# Shaping a minibinder for a Lactococcus PTS IIA component

The starting design is an 82-residue minibinder that rests two helices against its target, the hyaluronate-oligosaccharide-specific IIA component of a Lactococcus PTS system.

Target: MKALISGHAHFAEGMKSAVELITGPQADLLTLTFDEATNLEEYQEALNDFCKNGEEVAIFTDLLGGTPFNKAMIAKGDNEKVHIFTGTNLPMLIEFVSQGMMGTEVDLMLDLSVSTAKDGVTLDLALGKKMPEVEESDGI

Starting design: SELEELVAYLSSIARRLALYVLNHVFPSGNMSPEAEEYFKREFRRAVRLIRDVKDNPDADPEERRRKLEEALRILEELIEAQ

Predicted starting complex, target first:
């Protein structure tokens, strides 16, 4: 599945560089810069062009509610084949690329990408911490 | 719970296996196209089983366990083939 990364400053290029270090080259992982020099009309048109032609595609943005995200949602419109991620981190992108190369179904790729992204966000690693089994038994 | 812990464990194994194979096995050129397709097909099957258990917490516990045991069997087979 073709994908586009877009975020503030060097977010897109830096994230693609990091992904490719881990997974090897990714020709279908594109970047679109957003910075103070960006013409907003041209930026919106670039997003619109990426979203057309009926292909299943994904857009990865840095911040929920930021300009990259808002413009991506506009470019998506009612197109159910366009999938917008936000809060993008390296685990999210690696999971997406890895599952795509394995030929995983779109719905599962999207779900795994978000799930892995969340699992990769921690404060101090909580290894050995167990979920309370009592909470699963509360229905008794 | 035991099933939730197994879901997390198998998901971690699948992720690490995918990264290993993408970085070291597929680029090496030592795997035939047929062997690569077999690996990808079985890998997708294992991932689907794990996700199905995760997404259906109210399903029959024995069926949930059976699916996770099959996913483990698949992943172990794929790891041993390396």
């Amino acid at each position: 599945m073709k994908a586009l990364i877009s975020g503030h400053a060097h977010f897109a290029e830096g994230m693609k560089s990091a992904v490719e270090l881990i997974t090897g080259p990714q020709a279908d992982l594109l970047t679109l810069t957003f910075d103070e020099a960006t013409n907003l009309e041209e930026y919106q048109e670039a997003l619109n062009d990426f979203c057309k032609n009926g292909e299943e595609v994904a857009i990865f943005t840095d911040l929920l509610g930021g300009t990259p995200f808002n413009k991506a949602m506009i470019a998506k419109g009612d197109n159910e084949k366009v999938h917008i991620f936000t809060g993008t981190n390296l685990p999210m992108l690696i999971e997406f690329v890895s599952q795509g190369m394995m030929g995983t179904e779109v719905d599962l790729m999207l779900d795994l990408s978000v799930s892995t992204a969340k699992d990769g966000v921690t404060l101090d690693l909580a290894l050995g911490k167990k979920m309370p089994e009592v909470e699963e038994s509360d229905g008794i | 719970s035991e099933l939730e812990e197994l879901v997390a464990y198998l998901s971690s194994i699948a992720r690490r296996l995918a990264l290993y194979v993408l970085n070291h096995v597929f680029p090496s050129g030592n795997m035939s196209p047929e062997a690569e397709e077999y690996f990808k097909r079985e890998f997708r099957r294992a991932v689907r089983l794990i996700r199905d258990v995760k997404d259906n917490p109210d399903a029959d516990p024995e069926e949930r366990r059976r699916k996770l045991e099959e996913a483990l069997r698949i992943l172990e087979e794929l790891i041993e083939a390396q």

Helix 1 sets L19 against target I22 and I94. Binder L22 and F26 gather around target M102, joined by F39, K40 and F43 from helix 2. Farther along helix 2, R48 and R51 pair with acidic target residues E105 and D111.

All structures and outcomes here come from computer predictions of the interface, not from measurement. Each step alters the best design so far, and residues are the binder's unless marked as the target's.

## Step 1: R51Q

Problem: R51 on helix 2 touches target L108 and forms a salt bridge with target D111. Should we expect R51Q to leave binding intact, or change it?

Solution: Predicted binding changes for the worse. No reliable placement emerges, possibly because the charge pair is lost.

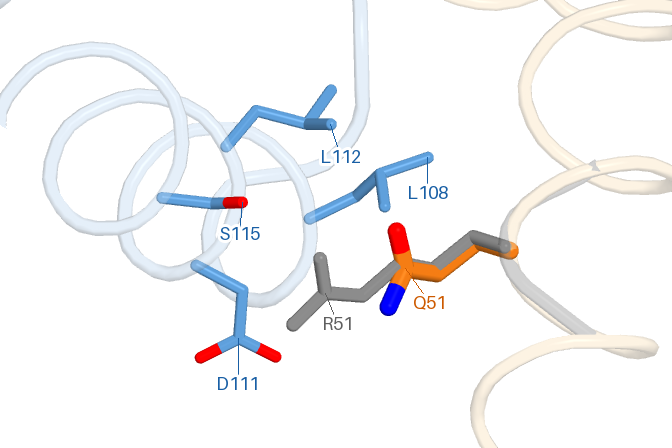
R51Q is overlaid on the earlier pose near target L108 and D111, with the old side chain gray, the new one orange and target residues blue. Only one of the repeated predictions is pictured each time, with dashes for its possible hydrogen bonds; some don't hold up in repeat predictions, and the text doesn't count them.

## Step 2: F43R

Problem: F43 on helix 2 rests against target M102. Does F43R strengthen the binder's hold?

Solution: No, predicted binding weakens, and the pose is uncertain. A charged group probably suits the greasy methionine less than a ring does.

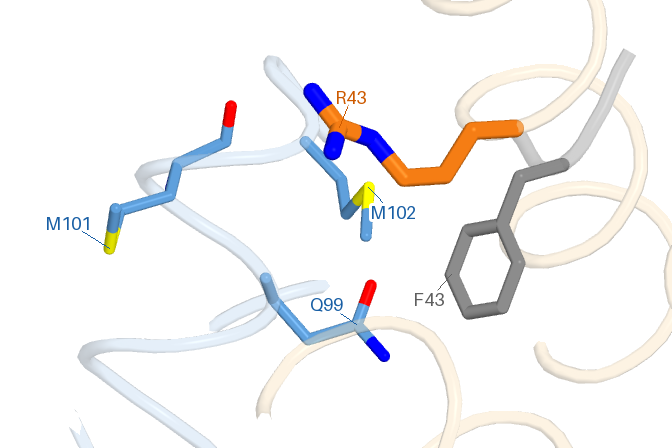
F43R is overlaid on the earlier pose beside target Q99 and M102.

## Step 3: V47R

Problem: V47 on helix 2 only grazes target Q99, L108 and L112. Does V47R reduce the hold?

Solution: No, the predicted hold becomes firmer, and V47R is kept. Arginine forms a salt bridge with target E95 and lies against target L112, while binder R15 also gains contact with that glutamate. The longer side chain apparently spans a gap valine cannot.

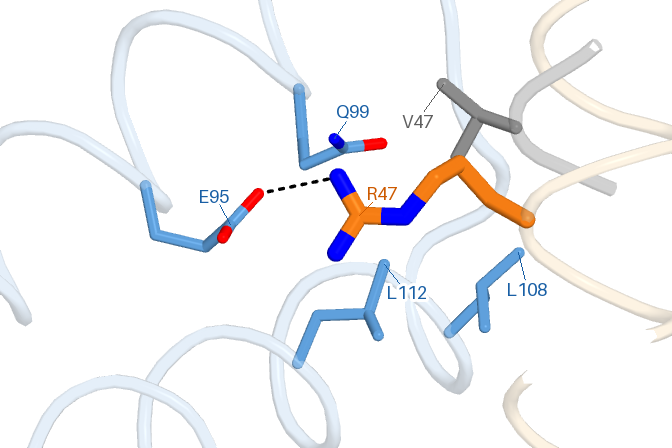
V47R is shown with target E95, Q99, L108 and L112.

## Step 4: K54L

Problem: K54 on helix 2 hydrogen-bonds to target S115 and now pairs with target D119. Does K54L help, hurt or make no difference?

Solution: It hurts predicted binding badly, leaving no dependable pose. Leucine can make neither polar interaction, a likely cause.

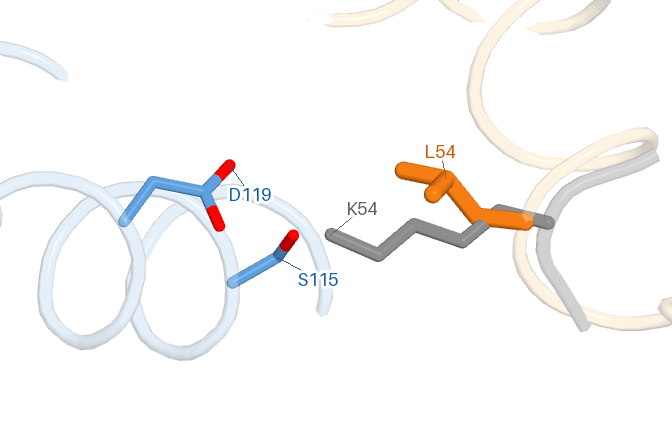
K54L appears beside target S115 and D119.

## Step 5: R16L

Problem: R16 on helix 1 brushes target V134, E135 and E136. Is R16L an upgrade?

Solution: No, it is a large predicted downgrade, with the placement unresolved. Such faint contacts explain little, though attraction to the target's acidic tail may matter.

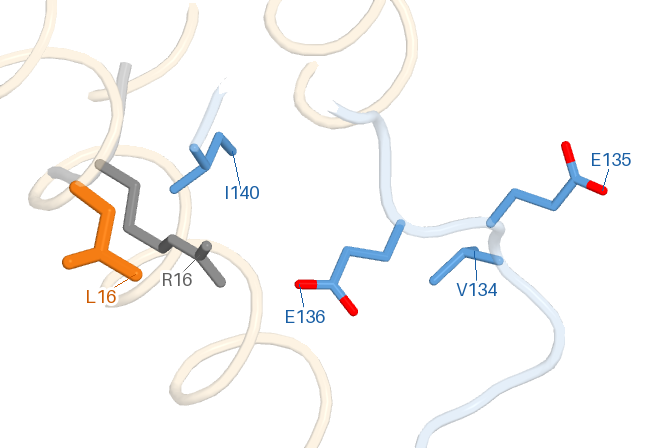
R16L is shown near target V134, E135 and E136.

## Step 6: K40L

Problem: K40 on helix 2 hydrogen-bonds to the backbone of target M101 and leans on target M102. Does K40L make the association less stable?

Solution: Yes, the modelled association is far less stable and its geometry uncertain. Losing the backbone bond may be responsible.

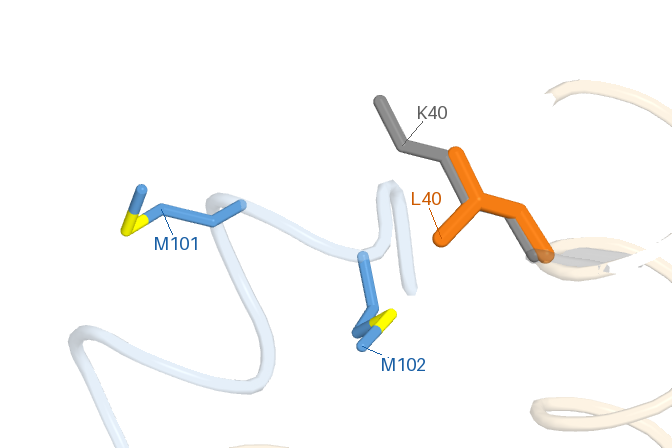
K40L is overlaid on the earlier pose beside target M101 and M102.

## Step 7: L17R

Problem: L17 on helix 1 has no lasting contact with the target. Should we expect L17R to preserve binding, or change it?

Solution: Predicted binding changes greatly for the worse, with no trustworthy pose. Contacts do not explain this; leucine may support the binder's own fold.

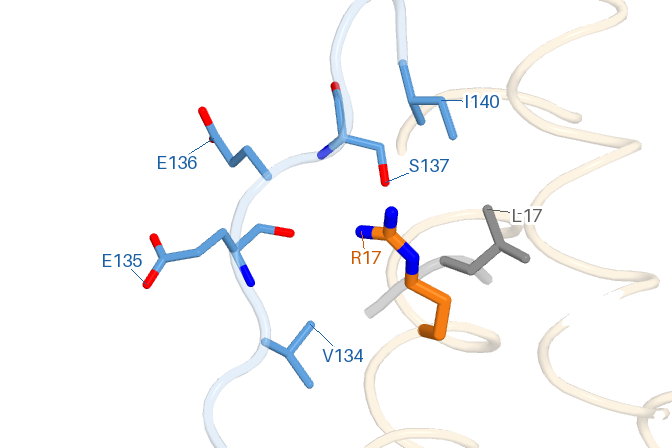
L17R is overlaid on the earlier pose with target V134, E136 and I140.

## Step 8: R15E

Problem: R15 on helix 1 lies against target E95 and T116. Does R15E strengthen the hold?

Solution: No, predicted binding gets much weaker, and the binder cannot be placed reliably. The new glutamate probably repels target E95.

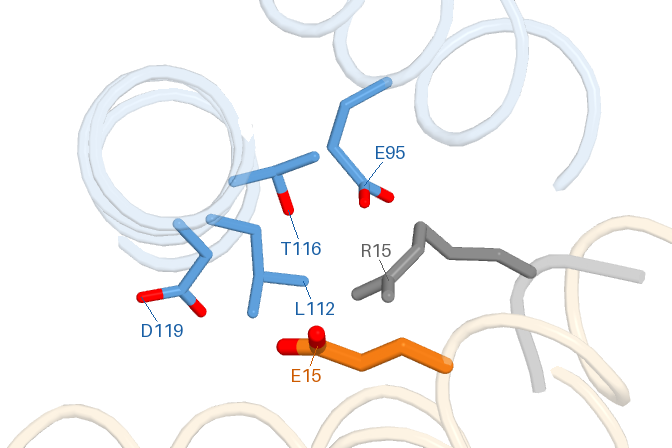
R15E is overlaid on the earlier pose near target E95 and T116.

## Step 9: R47N

Problem: R47 pairs with target E95 and touches target L112. Does R47N loosen the hold?

Solution: Yes, the predicted hold is reduced. Asparagine merely skims target Q99, L108 and L112, apparently lacking the necessary reach and charge. Elsewhere, L19 loses target I22, and K54 loses its bridge to target D119.

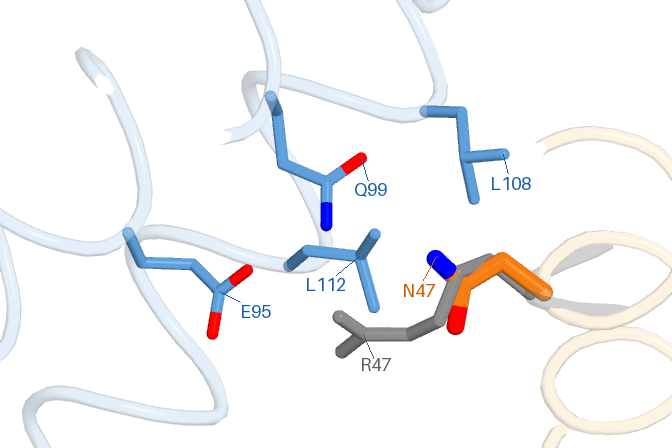
R47N appears with target E95, Q99, L108 and L112.

## Step 10: K54H

Problem: K54 bonds with target S115 and D119. How does K54H rate: helpful, harmful or neutral?

Solution: Harmful, the prediction says. Histidine scarcely reaches target S115, and a new bridge from R48 to target D107 does not compensate. As with leucine, the missing positive charge probably matters.

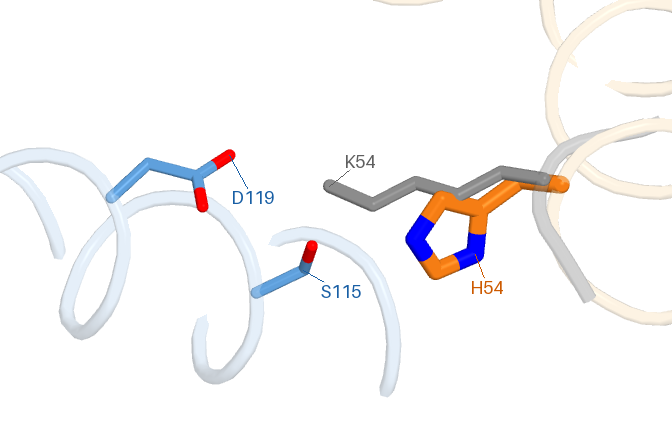
K54H is shown beside target S115 and D119.

## Step 11: F26Y

Problem: F26 on helix 1 presses against target M102. Is F26Y an upgrade?

Solution: No, it is a steep predicted downgrade without a clear pose. The added hydroxyl may be crowded, or buried without a partner.

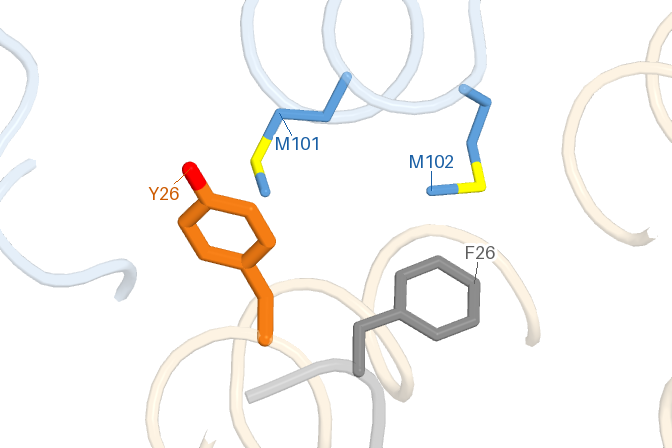
F26Y appears next to target M101 and M102.

## Step 12: K40R

Problem: K40 bonds to the backbone of target M101 and touches target M102. Does K40R destabilize the association?

Solution: Yes, predicted stability falls sharply, and the arrangement is in doubt. Since arginine keeps the charge yet fares poorly like leucine, lysine's particular size and tip seem important.

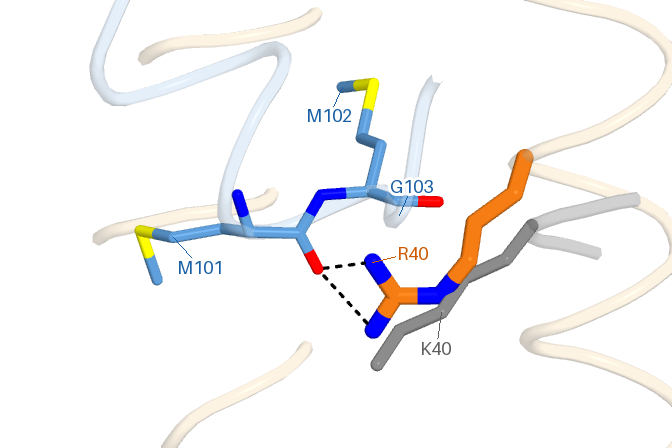
K40R is shown with target M101, M102 and G103.

## Step 13: F43Y

Problem: F43 sits against target M102. Should we expect F43Y to leave binding intact, or change it?

Solution: Predicted binding changes greatly for the better, and F43Y joins V47R. Tyrosine touches the same methionine, so contacts alone do not explain the gain. Unlike arginine, it adds polarity while keeping the ring, which may suit this spot.

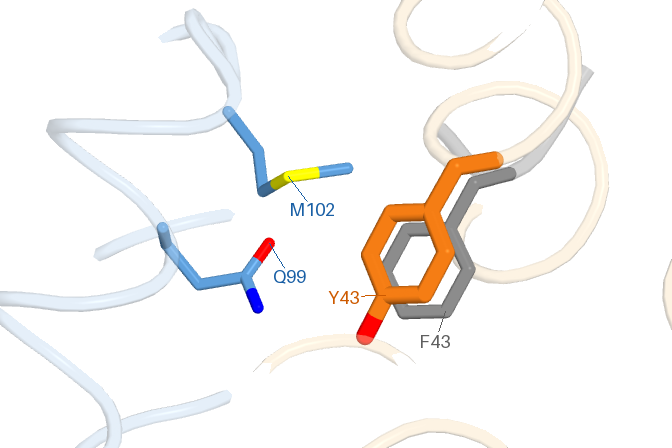
F43Y appears beside target Q99 and M102.

## Step 14: R44Q

Problem: R44 on helix 2 hydrogen-bonds to the backbone of target M102 and covers target loop residues G103 and T104. Does R44Q strengthen the hold?

Solution: No, predicted binding stays roughly where it was, so R44 remains. Glutamine touches target T104 and E105, bonding to the latter's backbone. R48 trades packing against target E105 for a bridge to target D107, and Y9 meets target P132 and E133. Gains and losses seem to cancel.

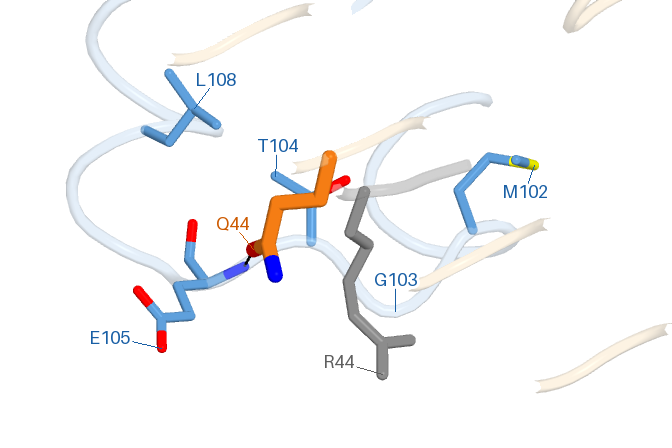
R44Q is shown with target M102, G103, T104 and E105.

## Step 15: R51Q

Problem: With V47R+F43Y in place, R51 touches target L108 and pairs with target D111. Does R51Q reduce the hold?

Solution: No, the predicted hold becomes firmer, and R51Q is kept. Glutamine nestles against target L108, D111 and L112 and hydrogen-bonds to target D111 and S115. That apparently outweighs F39 leaving target M102 and K54 losing its bond to target S115. The same substitution does worse in step 1, so its value depends on the surrounding sequence.

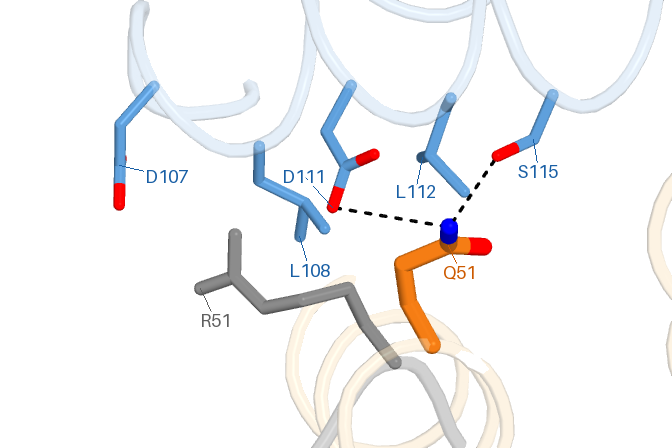
R51Q appears among target L108, D111, L112 and S115.

## Step 16: R48N

Problem: R48 on helix 2 forms salt bridges with target E105 and D107 and touches target L108. Does R48N help, hurt or make no difference?

Solution: It hurts predicted binding. Asparagine keeps only the leucine contact, suggesting that the charge pairs contribute.

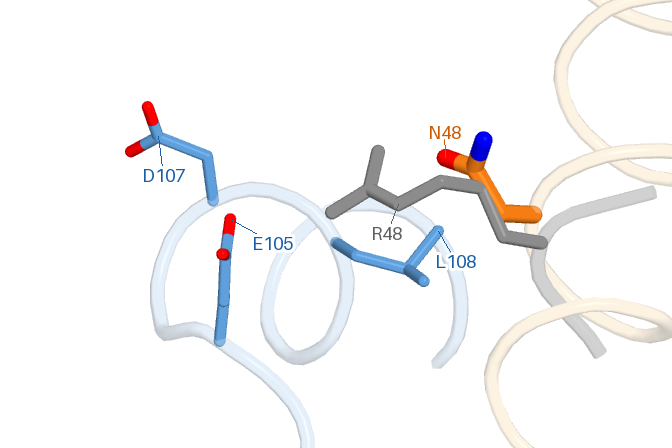
R48N is shown near target E105, D107 and L108.

## Step 17: R44L

Problem: R44 bonds to the backbone of target M102 and lies over target G103 and T104. Is R44L an upgrade?

Solution: No, it is a predicted downgrade. Leucine touches target T104 and E105, and F39 regains target M102, but K40 loses its bond to target M101. Arginine and glutamine can both hydrogen-bond to the target backbone, which may be what leucine is missing.

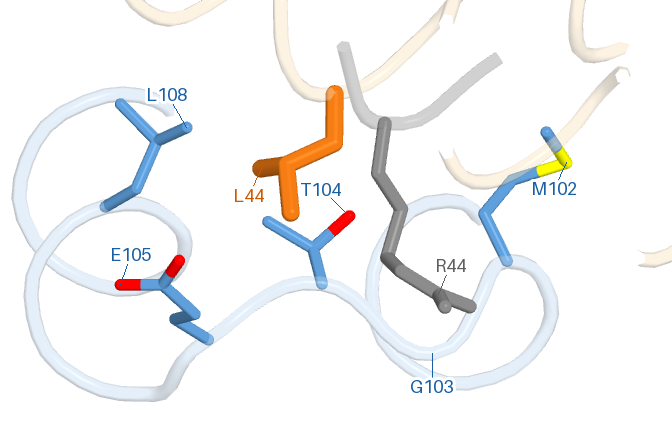
R44L appears with target M102, G103, T104 and E105.

## Step 18: D55Y

Problem: D55 on helix 2 sits near target D111, another negative charge. Does D55Y make the association less stable?

Solution: Yes, the modelled association is less stable. Tyrosine touches and hydrogen-bonds to target D111, F39 regains target M102, and K54 bonds to target S115 again. Q51, however, loses its packing against target D111. Competition for that residue is possible, but the contacts give no clear explanation.

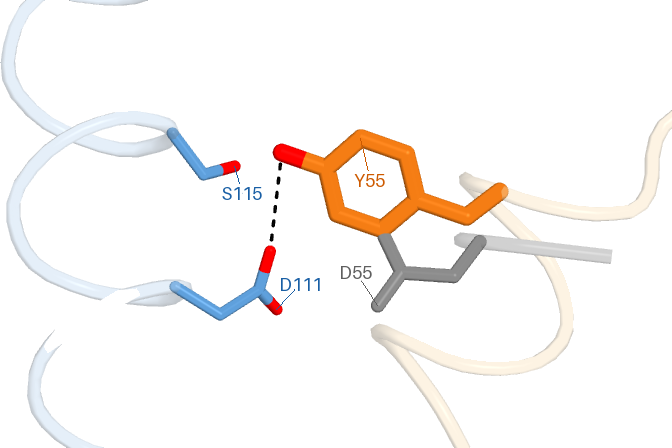
D55Y is shown beside target D111 and S115.

## Step 19: R47H

Problem: R47 bridges to target E95 and rests on target L112. Should we expect R47H to preserve binding, or change it?

Solution: Predicted binding changes much for the worse, with no convincing pose. Like valine and asparagine, histidine probably lacks the length and steady charge to engage target E95.

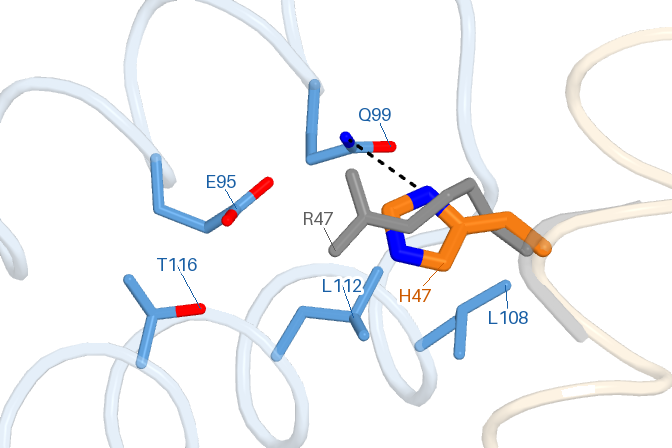
R47H appears with target E95, Q99, L108 and L112.

## What this target wants from a binder

The best design overall carries F43Y+V47R+R51Q. It is predicted to bind far better than the start, and its interface is modelled with confidence.

Final design: SELEELVAYLSSIARRLALYVLNHVFPSGNMSPEAEEYFKREYRRARRLIQDVKDNPDADPEERRRKLEEALRILEELIEAQ

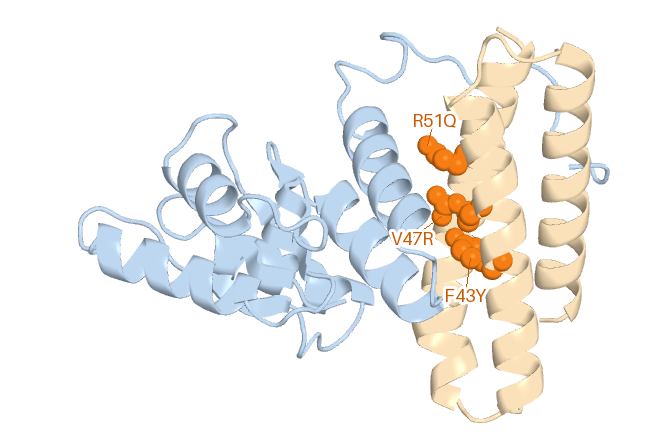
The final complex shows the target in pale blue and the binder in pale orange, with F43Y+V47R+R51Q as orange spheres.

Around target M102, the predictions favor closely fitted side chains: phenylalanine at binder position 26, tyrosine at 43 and lysine at 40. Position 44 appears to need a hydrogen-bond donor, either arginine or glutamine. L19, L22 and N23 also make contact but are untested.

Along the acidic patch, they favor long, positive side chains: R15 and R47 at target E95, R48 at target E105 and D107, and K54 at target D119. Neutral glutamine is preferred at 51 once Y43 and R47 are present.

The predictions argue against shortening those positive side chains or removing their charge, putting arginine at 40 or 43, adding a hydroxyl at 26, and trading hydrogen-bond donors for leucine. They also favor keeping R16, L17 and D55 over the replacements tried, although their contacts give little sign of their value.